# A nanobody against a DUF1937 domain-containing protein

The surface this nanobody covers on its target, a DUF1937 domain-containing protein, runs along a helix, around a short loop and into a strand. It offers acidic side chains, a hydrophobic patch and exposed backbone. All structures and changes in binding described here come from computation, not experiment.

Target sequence: MRKIFLACPYSHADAEVVEQRFRACNEVAATIVRAGHVVFSQVSMSHPINLCLAELDRAAIGRLWAPVDAFYMDHLEELIVLDLPGWRDSAGIRREMEFFEAGGQRVSLWSEVEHEFR

Starting nanobody: QVQLVESGGGLVQPGGSLRLSCVASGFSVRFSVMNWFRQAPGKEREFVAGVFGSSGKTYYADSVKGRFTVSRDDAKNTVYLQMNSLKPEDTGVYYCKREGRKPGNELWGQGTQVTVSS

Structure prediction before any mutation:
């Protein structure tokens, strides 16, 4: 049983892209859960909650999620990055990769490991 | 099994060159912080050079800047240390290390001997 932090690019100027990213990470998270693993899907959790925080700007939302993300990164054992177009531009993903890399923990791109979950 | 295996050491005259290899098994060097250390007889291990995980940023000890180059081949899962303009003070056992801040995740190779003498 693997204990996985699932990271996905999220922020985009086009709200339809944000929704597409949210749906994509939900499908990946479902695949991981169906395979019998523990997963924390950050965007799956945060996006619906952020819709309830619409009065806050991006920086304030980021500050609210920082301790939540830190908790899960500290307790989960590996990182999988959903490598959708634009994923390399995400400051959040960069921070998460650096955390798991410095920990000597496995980091993977979903496109390279998805066969392990089918 | 996670493992690091160094090779490429040997006896070389001052001013000569050597290329060290560190082959990794059981994890990806592409998403790891990989460092070279060396240890001269009777001294502590000292940092030589490293390559940072997904960013690929390199960094060097002052004593080797301009003479040594660290690189990696992700397809072969191998880290290299090109050592040029070698000096007698470069003599020692060279170790490859994967950094691992989490307990038990630090990983060392067995080392390869480099001897620079006339």
């Amino acid at each position: 049983m693997r204990k996985i932090f699932l990271a996905c690019p999220y922020s985009h100027a086009d709200a339809e892209v944000v929704e597409q990213r949210f749906r994509a990470c939900n499908e990946v998270a479902a695949t991981i859960v169906r395979a019998g693993h523990v997963v924390f899907s950050q965007v799956s959790m945060s996006h619906p909650i952020n819709l309830c925080l619409a009065e806050l700007d991006r920086a304030a939302i980021g500050r609210l999620w920082a301790p939540v993300d830190a908790f899960y990164m500290d307790h989960l054992e590996e990182l999988i990055v959903l490598d959708l177009p634009g994923w390399r531009d995400s400051a959040g993903i960069r921070r998460e990769m650096e955390f798991f890399e410095a920990g000597g923990q496995r980091v993977s791109l979903w496109s390279e490991v998805e066969h392990e979950f089918r | 099994q996670v493992q690091l295996v160094e090779s490429g050491g040997g006896l070389v005259q001052p001013g000569g060159s050597l290329r060290l290899s560190c082959v990794a098994s059981g994890f990806s060097v592409r998403f790891s912080v990989m460092n070279w250390f060396r240890q001269a007889p009777g001294k502590e291990r000292e940092f030589v050079a490293g390559v940072f995980g997904s960013s690929g940023k390199t960094y060097y000890a002052d004593s080797v800047k301009g003479r040594f180059t660290v690189s990696r081949d992700d397809a072969k899962n191998t880290v290299y240390l090109q050592m040029n303009s070698l000096k007698p003070e470069d003599t020692g056992v060279y170790y490859c290390k994967r950094e691992g801040r989490k307990p038990g995740n630090e990983l060392w190779g067995q080392g390869t001997q480099v001897t620079v003498s006339s």

Numbering is sequential along each chain and follows no antibody scheme. Residues spelled out in full are the binder's; three-letter names are the target's unless marked otherwise. Each trial mutates the incumbent, the best design so far, and is compared with it.

## The rim of the site and the helix face

What happens on changing arginine 30 to proline, phenylalanine 52 to tyrosine, arginine 98 to histidine and lysine 102 to arginine? Arginine 30 forms a salt bridge with Glu112, and lysine 102 another with Asp74; the others make little contact. The variant comes out far behind in the prediction, with no reliable pose. Proline cannot keep the salt bridge, which may contribute.

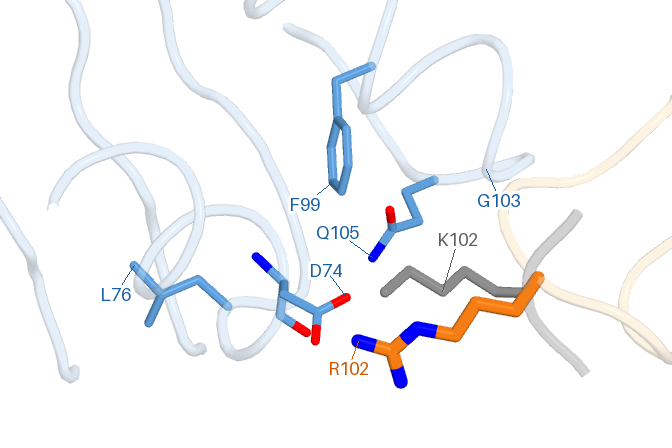
Lysine 102 to arginine, overlaid on the incumbent's pose near Asp74 and Gln105, with the old side chain gray, the new orange and target residues blue. Each close-up shows one of several predicted models, with close polar atoms joined by dashes; the text counts only contacts that most of the models share.

How does the binder respond to serine 32 to leucine with serine 54 to asparagine? Serine 32 grazes Glu101, while serine 54 hydrogen-bonds to it and rests against Met97. The pair is predicted to impair binding severely, and the binder's placement becomes uncertain. Larger side chains may crowd the helix.

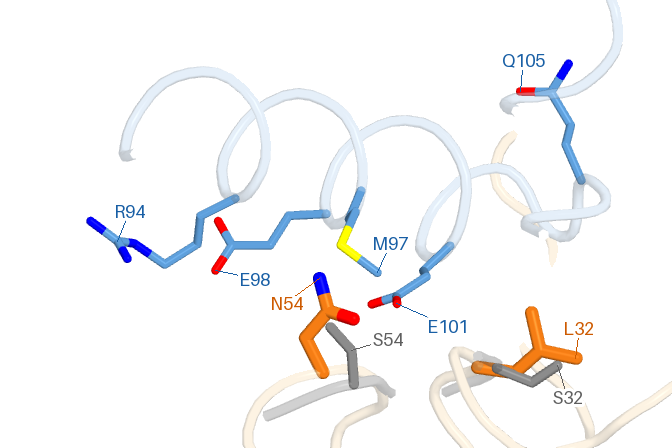
Serine 54 to asparagine and serine 32 to leucine, overlaid near Met97 and Glu101.

What follows from phenylalanine 31 to leucine, glycine 53 to valine, glycine 100 to proline and arginine 101 to alanine? The phenylalanine covers Met97, Val107 and Leu109, both glycines skim the target, and the arginine's backbone bonds to Ala102. The modelled interaction gets much weaker and has no settled geometry. Reduced hydrophobic cover and stiffer loops are both plausible causes.

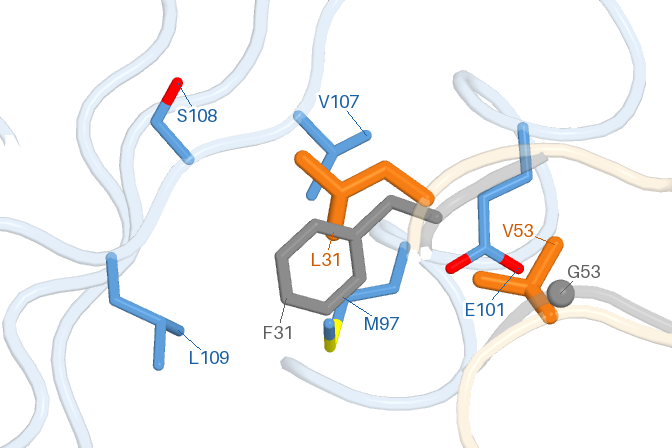
Phenylalanine 31 to leucine and glycine 53 to valine, overlaid near Met97, Glu101, Val107 and Leu109.

What about phenylalanine 52 to tryptophan, glycine 53 to valine, serine 54 to threonine and arginine 101 to lysine? Here the firm contacts are the serine's, with Met97 and Glu101, and the arginine's, with Ala102. This design underperforms badly in silico, leaving no dependable contacts to inspect. Three enlarged neighbors may be more than CDR2 can fit against the helix.

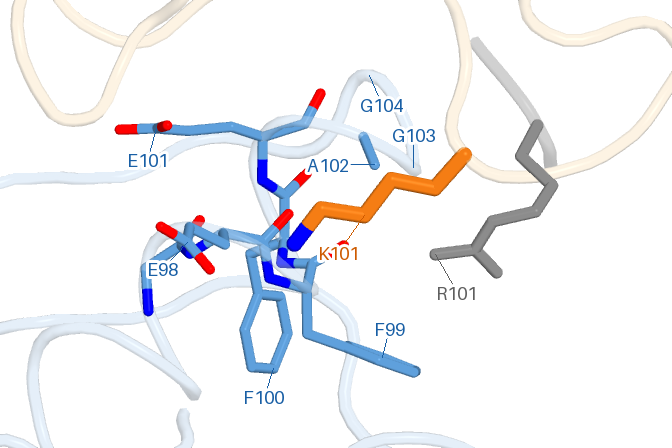
Arginine 101 to lysine, overlaid beside the target stretch from Met97 to Gly104.

## The acidic residues and the loop after the helix

Where do serine 54 to glutamate and asparagine 105 to leucine lead? The serine bonds to Glu101; the asparagine bonds to the backbone of Gly103 and lies against Gly104. Predicted binding diminishes sharply, and no clear pose emerges. Glutamate may repel Glu101, and a leucine side chain cannot form hydrogen bonds.

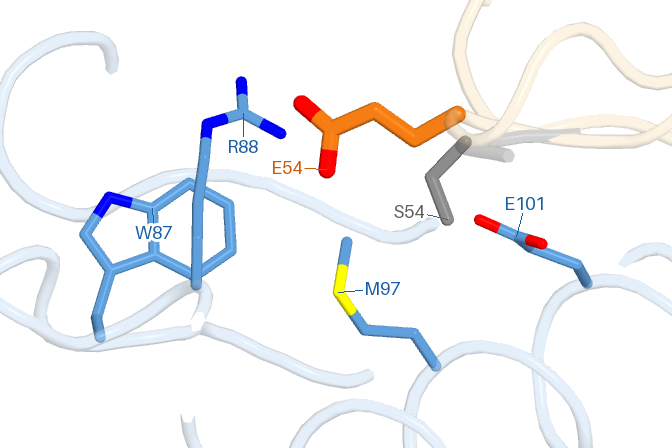
Serine 54 to glutamate, overlaid near Trp87, Arg88, Met97 and Glu101.

What is the effect of valine 33 to proline with lysine 102 to asparagine? The valine leans on Glu101, and the lysine pairs with Asp74 while touching Gly103 and Gln105. The design falls far behind in the prediction and cannot be placed reliably. Asparagine lacks lysine's reach and charge, and proline may distort CDR1.

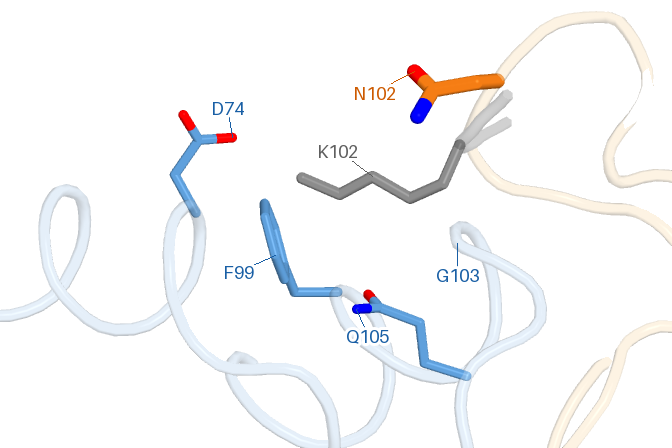
Lysine 102 to asparagine, overlaid near Asp74, Phe99, Gly103 and Gln105.

How do phenylalanine 31 to serine, glycine 53 to lysine and lysine 102 to tyrosine fare? The original residues respectively cover the hydrophobic patch, brush Glu101 and pair with Asp74. The modelled interaction becomes far weaker, without a trustworthy pose. Giving up both a packed ring and a salt bridge is a likely reason.

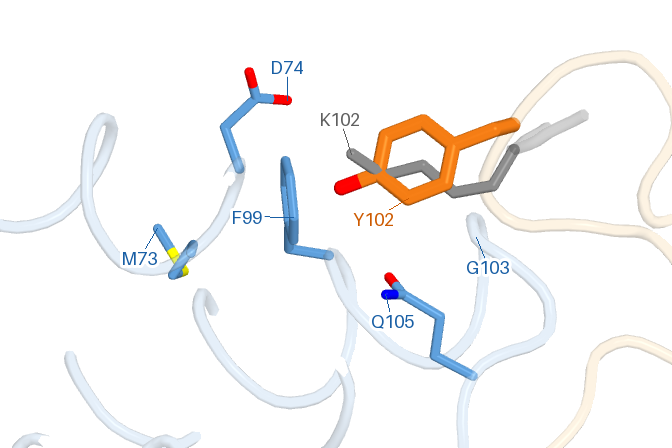
Lysine 102 to tyrosine, overlaid near Met73, Asp74 and Gln105.

What comes of phenylalanine 31 to tyrosine, serine 32 to glutamate, valine 33 to phenylalanine and asparagine 105 to threonine? The three CDR1 residues span the hydrophobic patch and Glu101, and the asparagine bonds to Gly103. The set is predicted to impair binding greatly, and its contacts are uncertain. Added bulk and negative charge may sit poorly beside Glu101.

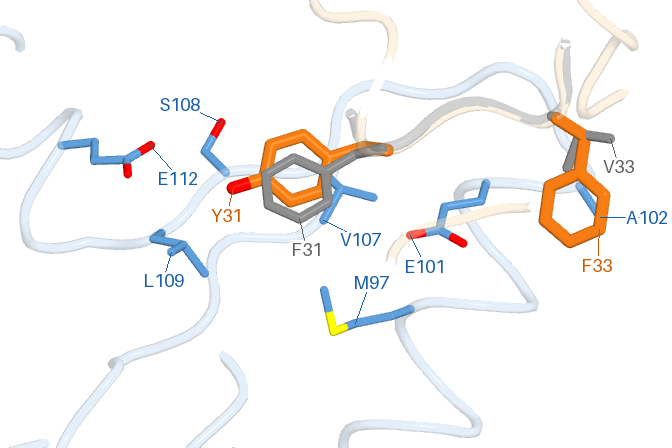
Phenylalanine 31 to tyrosine and valine 33 to phenylalanine, overlaid near Met97, Glu101, Val107 and Leu109.

Do serine 32 to alanine, lysine 57 to serine and glycine 100 to serine make a difference? The serine grazes Glu101, the lysine has no lasting partner, and the glycine skims Ala102 through Gly104. The variant underperforms heavily in silico and finds no convincing pose. Such light original contacts do not explain the loss.

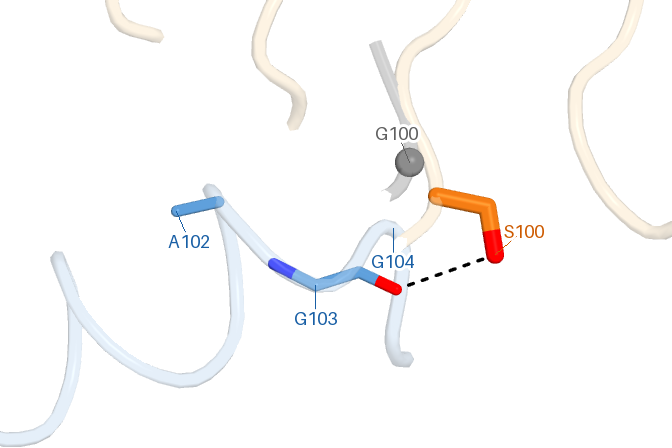
Glycine 100 to serine beside Ala102, Gly103 and Gly104.

And valine 33 to asparagine, phenylalanine 52 to asparagine, serine 54 to threonine and lysine 102 to arginine? The valine and serine meet Glu101, the lysine meets Asp74, and the phenylalanine has no stable contact. Predicted binding is much weaker, with the placement unresolved. Replacing two hydrophobic residues may unsettle the loops, though no single mutation can be blamed.

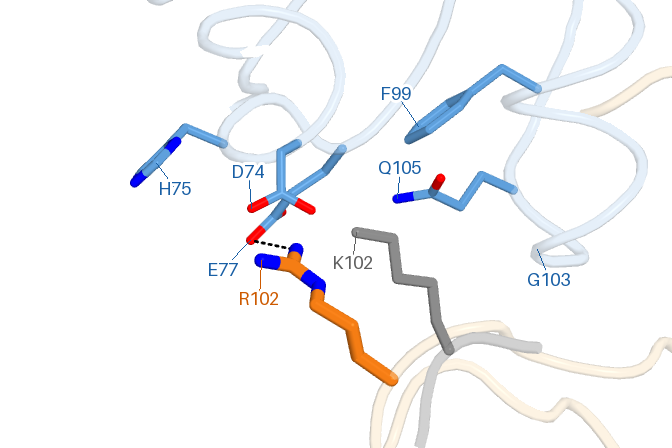
Lysine 102 to arginine near Asp74, His75, Glu77 and Gln105.

## Around Glu101 and Ala102

What results from valine 29 to phenylalanine, serine 54 to alanine and glutamate 99 to alanine? The valine has no regular partner, the serine engages Met97 and Glu101, and the glutamate lightly touches Glu101, Ala102 and Gly104. The combination is predicted to improve binding and becomes the incumbent.

Alanine 54 gives up a side-chain hydrogen bond but keeps its backbone bond to Glu101 and its packing against Met97. Glycine 53 gains a backbone bond to Glu101, serine 55 reaches Arg94, and alanine 99 and valine 33 settle against Ala102, which loses its bond to arginine 101. Phenylalanine 29 stays out of steady contact. Smaller side chains and less negative charge probably ease the approach to the acidic helix, though the mutations' shares cannot be separated.

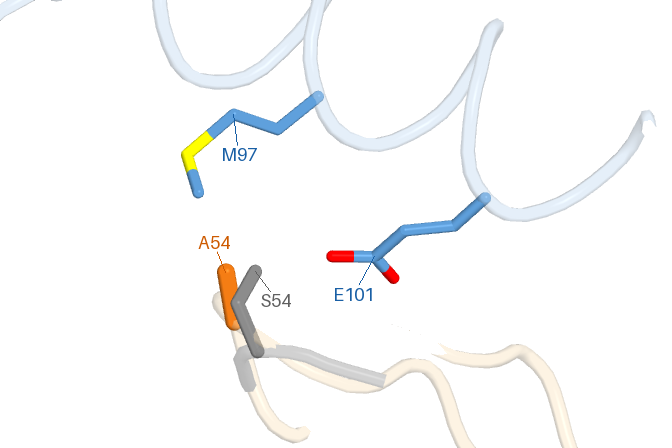
Serine 54 to alanine beside Met97 and Glu101.

How does this incumbent take phenylalanine 31 to tyrosine, serine 32 to threonine, glycine 100 to tyrosine and asparagine 105 to serine? The ring occupies the hydrophobic patch, the asparagine bonds to Gly103, and the others make glancing contact. The variant comes out far behind in the prediction, with no credible pose. A hydroxyl may suit the patch poorly, and a ring at binder position 100 may crowd the target's loop.

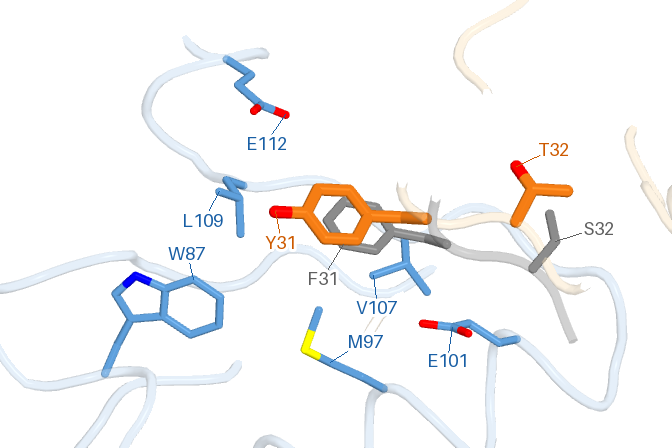
Phenylalanine 31 to tyrosine and serine 32 to threonine near Met97, Glu101, Val107 and Leu109.

What do valine 33 to alanine and glycine 100 to serine bring? The valine presses on Glu101 and Ala102, while the glycine only skims Ala102 through Gly104. The pair outperforms the incumbent in silico and is carried forward.

Serine 100 makes a backbone-to-backbone hydrogen bond with Ala102, alanine 33 still touches Glu101, and serine 55 gains packing against Glu98, although asparagine 105 loses its bond to Gly103. Trimming the valine may let the loops seat better around the helix end. The same serine 100 appeared in an earlier losing set, so its value seems to depend on its surroundings.

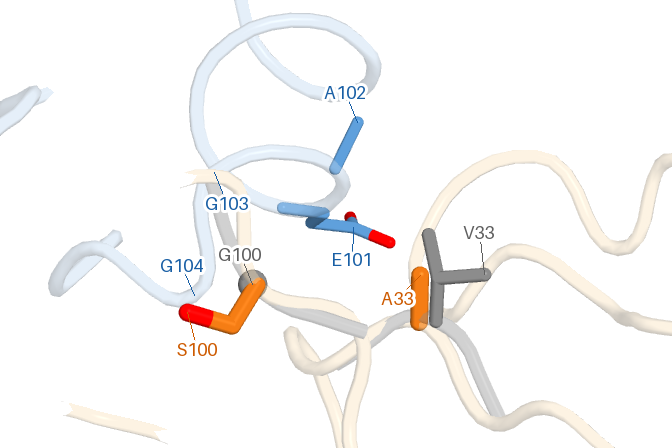
Valine 33 to alanine and glycine 100 to serine beside Glu101 through Gly104.

What happens with glycine 53 to tyrosine and arginine 101 to lysine? The glycine's backbone bonds to Glu101. The arginine now lies against Phe99 and Gly103, bonding to Gln105 and the Phe99 backbone. The modelled interaction gets far weaker and loses its defined pose. Lysine offers fewer hydrogen-bonding directions than arginine, and tyrosine may not fit where glycine hugs the helix.

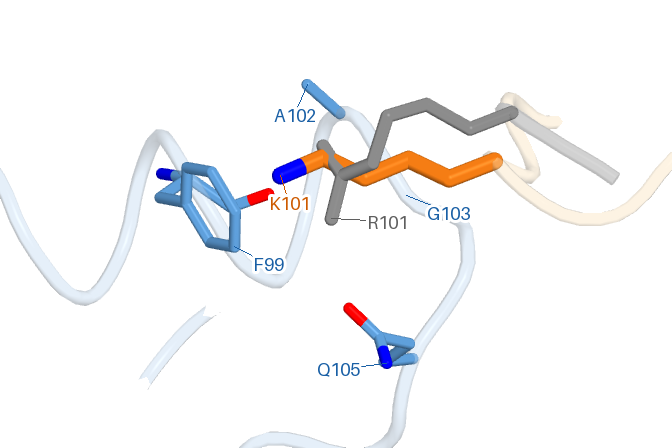
Arginine 101 to lysine, overlaid near Phe99, Ala102, Gly103 and Gln105.

What if three starting residues return, through alanine 33 to valine, alanine 99 to glutamate and serine 100 to glycine? Alanine 33 touches Glu101, alanine 99 touches Ala102 and pairs backbones with Gly104, and the serine pairs backbones with Ala102. The reversal is predicted to diminish binding greatly.

Valine and glutamate both pack against Ala102, and some contacts appear elsewhere, but both of those backbone bonds vanish, as does the packing of serine 55 on Glu98. This suggests that how the loops sit matters more than added side-chain contact.

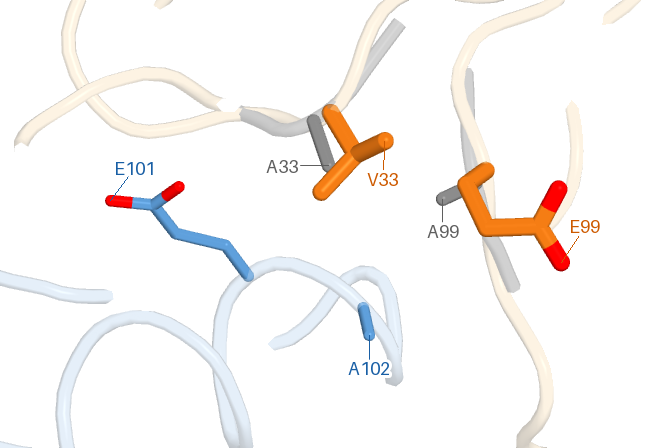
Alanine 99 to glutamate and alanine 33 to valine beside Glu101 and Ala102.

## Glu98 and the edges of the interface

How do serine 32 to alanine, lysine 57 to serine, lysine 102 to arginine and glycine 104 to asparagine play out? Serine 32 brushes Glu101 and lysine 57 brushes Glu98; the other two have no persistent contact in this incumbent. The design comes out ahead in the prediction, and all four mutations are kept. The contacts are essentially unchanged and do not explain the gain. Three of these mutations belonged to losing sets earlier, so a group's result need not apply to each member.

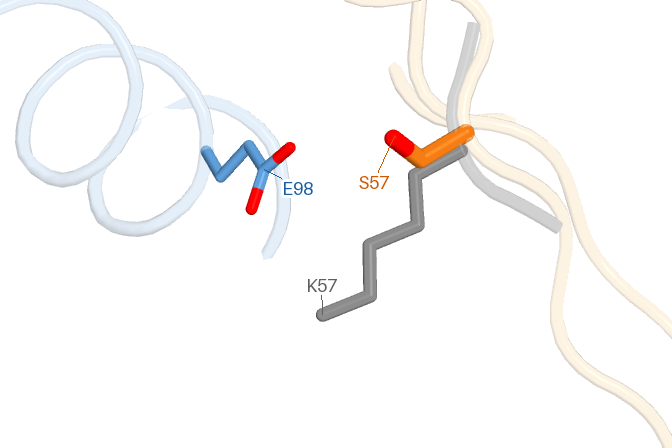
Lysine 57 to serine beside Glu98.

What follows from alanine 33 to valine, serine 57 to lysine, serine 100 to glycine and asparagine 105 to arginine? The alanine touches Glu101 and serine 57 grazes Glu98, while serine 100 and the asparagine bond to the backbone at Ala102 and Gly104, respectively. The variant underperforms by a wide margin in silico. Lysine 57 gains a salt bridge with Glu98, but both of those hydrogen bonds are lost, and the new charge pair apparently cannot compensate.

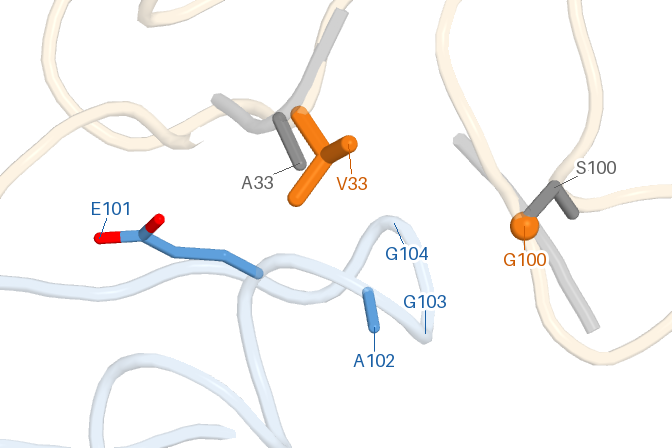
Alanine 33 to valine and serine 100 to glycine beside Glu101 through Gly104.

Where do phenylalanine 31 to methionine, alanine 33 to proline and serine 55 to threonine leave the binder? The ring covers the hydrophobic patch, the alanine meets Glu101, and the serine touches Arg94 and bonds to Glu98. The mutations are predicted to impair binding substantially.

Threonine and proline add packing, but methionine only grazes Glu101 and Val107. Arginine 30 also loses its salt bridge, and alanine 99 its hold on Ala102 and Gly104. The ring may therefore help position the whole binder.

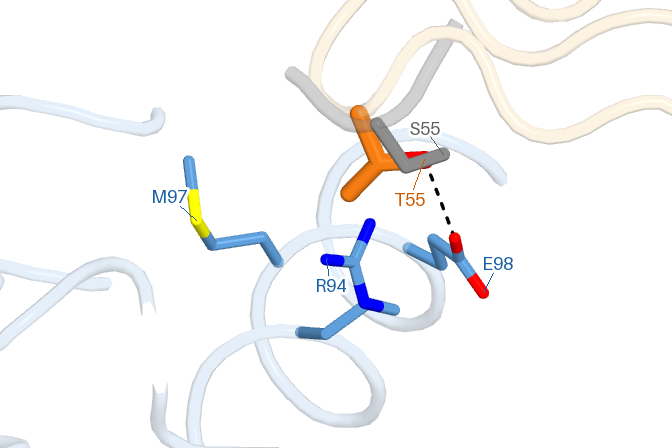
Serine 55 to threonine beside Arg94, Met97 and Glu98.

What of alanine 33 to valine, phenylalanine 52 to isoleucine, serine 57 to lysine and serine 100 to glycine? The phenylalanine now lies across Glu98 and Glu101, the alanine touches Glu101, serine 57 grazes Glu98, and serine 100 bonds to Ala102. The modelled interaction is much weaker, with no dependable pose. Every trial restoring valine 33 and glycine 100 together loses, which points to that pair without separating them.

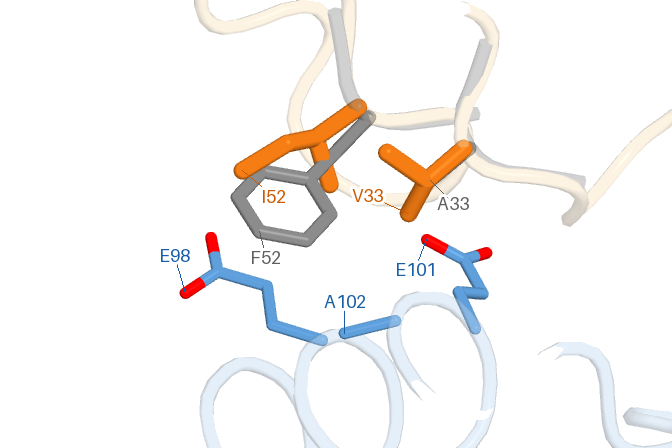
Phenylalanine 52 to isoleucine and alanine 33 to valine near Glu98, Glu101 and Ala102.

## The whole interface

The best design combines the three retained sets, giving the binder Phe29, Ala32, Ala33, Ala54, Ser57, Ala99, Ser100, Arg102 and Asn104. It comes out far ahead of the start in the prediction, with a confidently modelled interface.

Its sequence: QVQLVESGGGLVQPGGSLRLSCVASGFSFRFAAMNWFRQAPGKEREFVAGVFGASGSTYYADSVKGRFTVSRDDAKNTVYLQMNSLKPEDTGVYYCKRASRRPNNELWGQGTQVTVSS

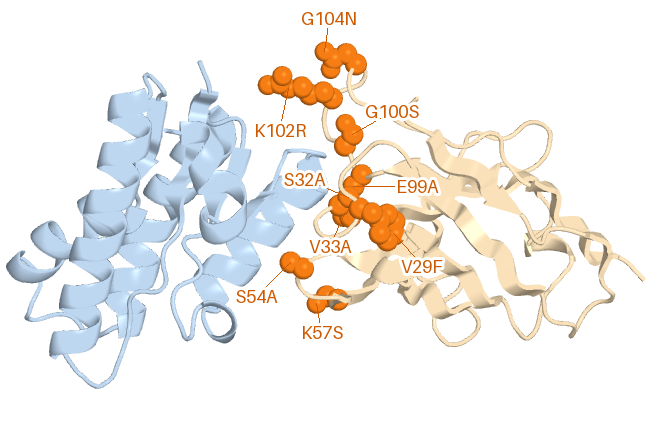
The final complex, with the target pale blue, the binder pale orange and side chains that differ from the start as orange spheres.

Since every trial combines mutations, the preferences at single positions are inferences. In CDR1, the predictions favor phenylalanine 31 on Met97, Val107 and Leu109, with positively charged arginine 30 beside Glu112. Along the helix they favor aromatic phenylalanine 52 and a small hydrogen-bonding residue, serine 55, at Glu98. Around Glu101 they favor minimal side chains: alanine 33, along with glycine 53 and alanine 54, whose backbones supply the hydrogen bonds.

In CDR3, they favor small, uncharged alanine 99 and serine 100 pairing with the target's backbone, supported by hydrogen bonds from arginine 101 and asparagine 105. They weigh against replacing the ring at binder position 31, introducing prolines into the contacting loops, and adding bulk or negative charge near Glu101.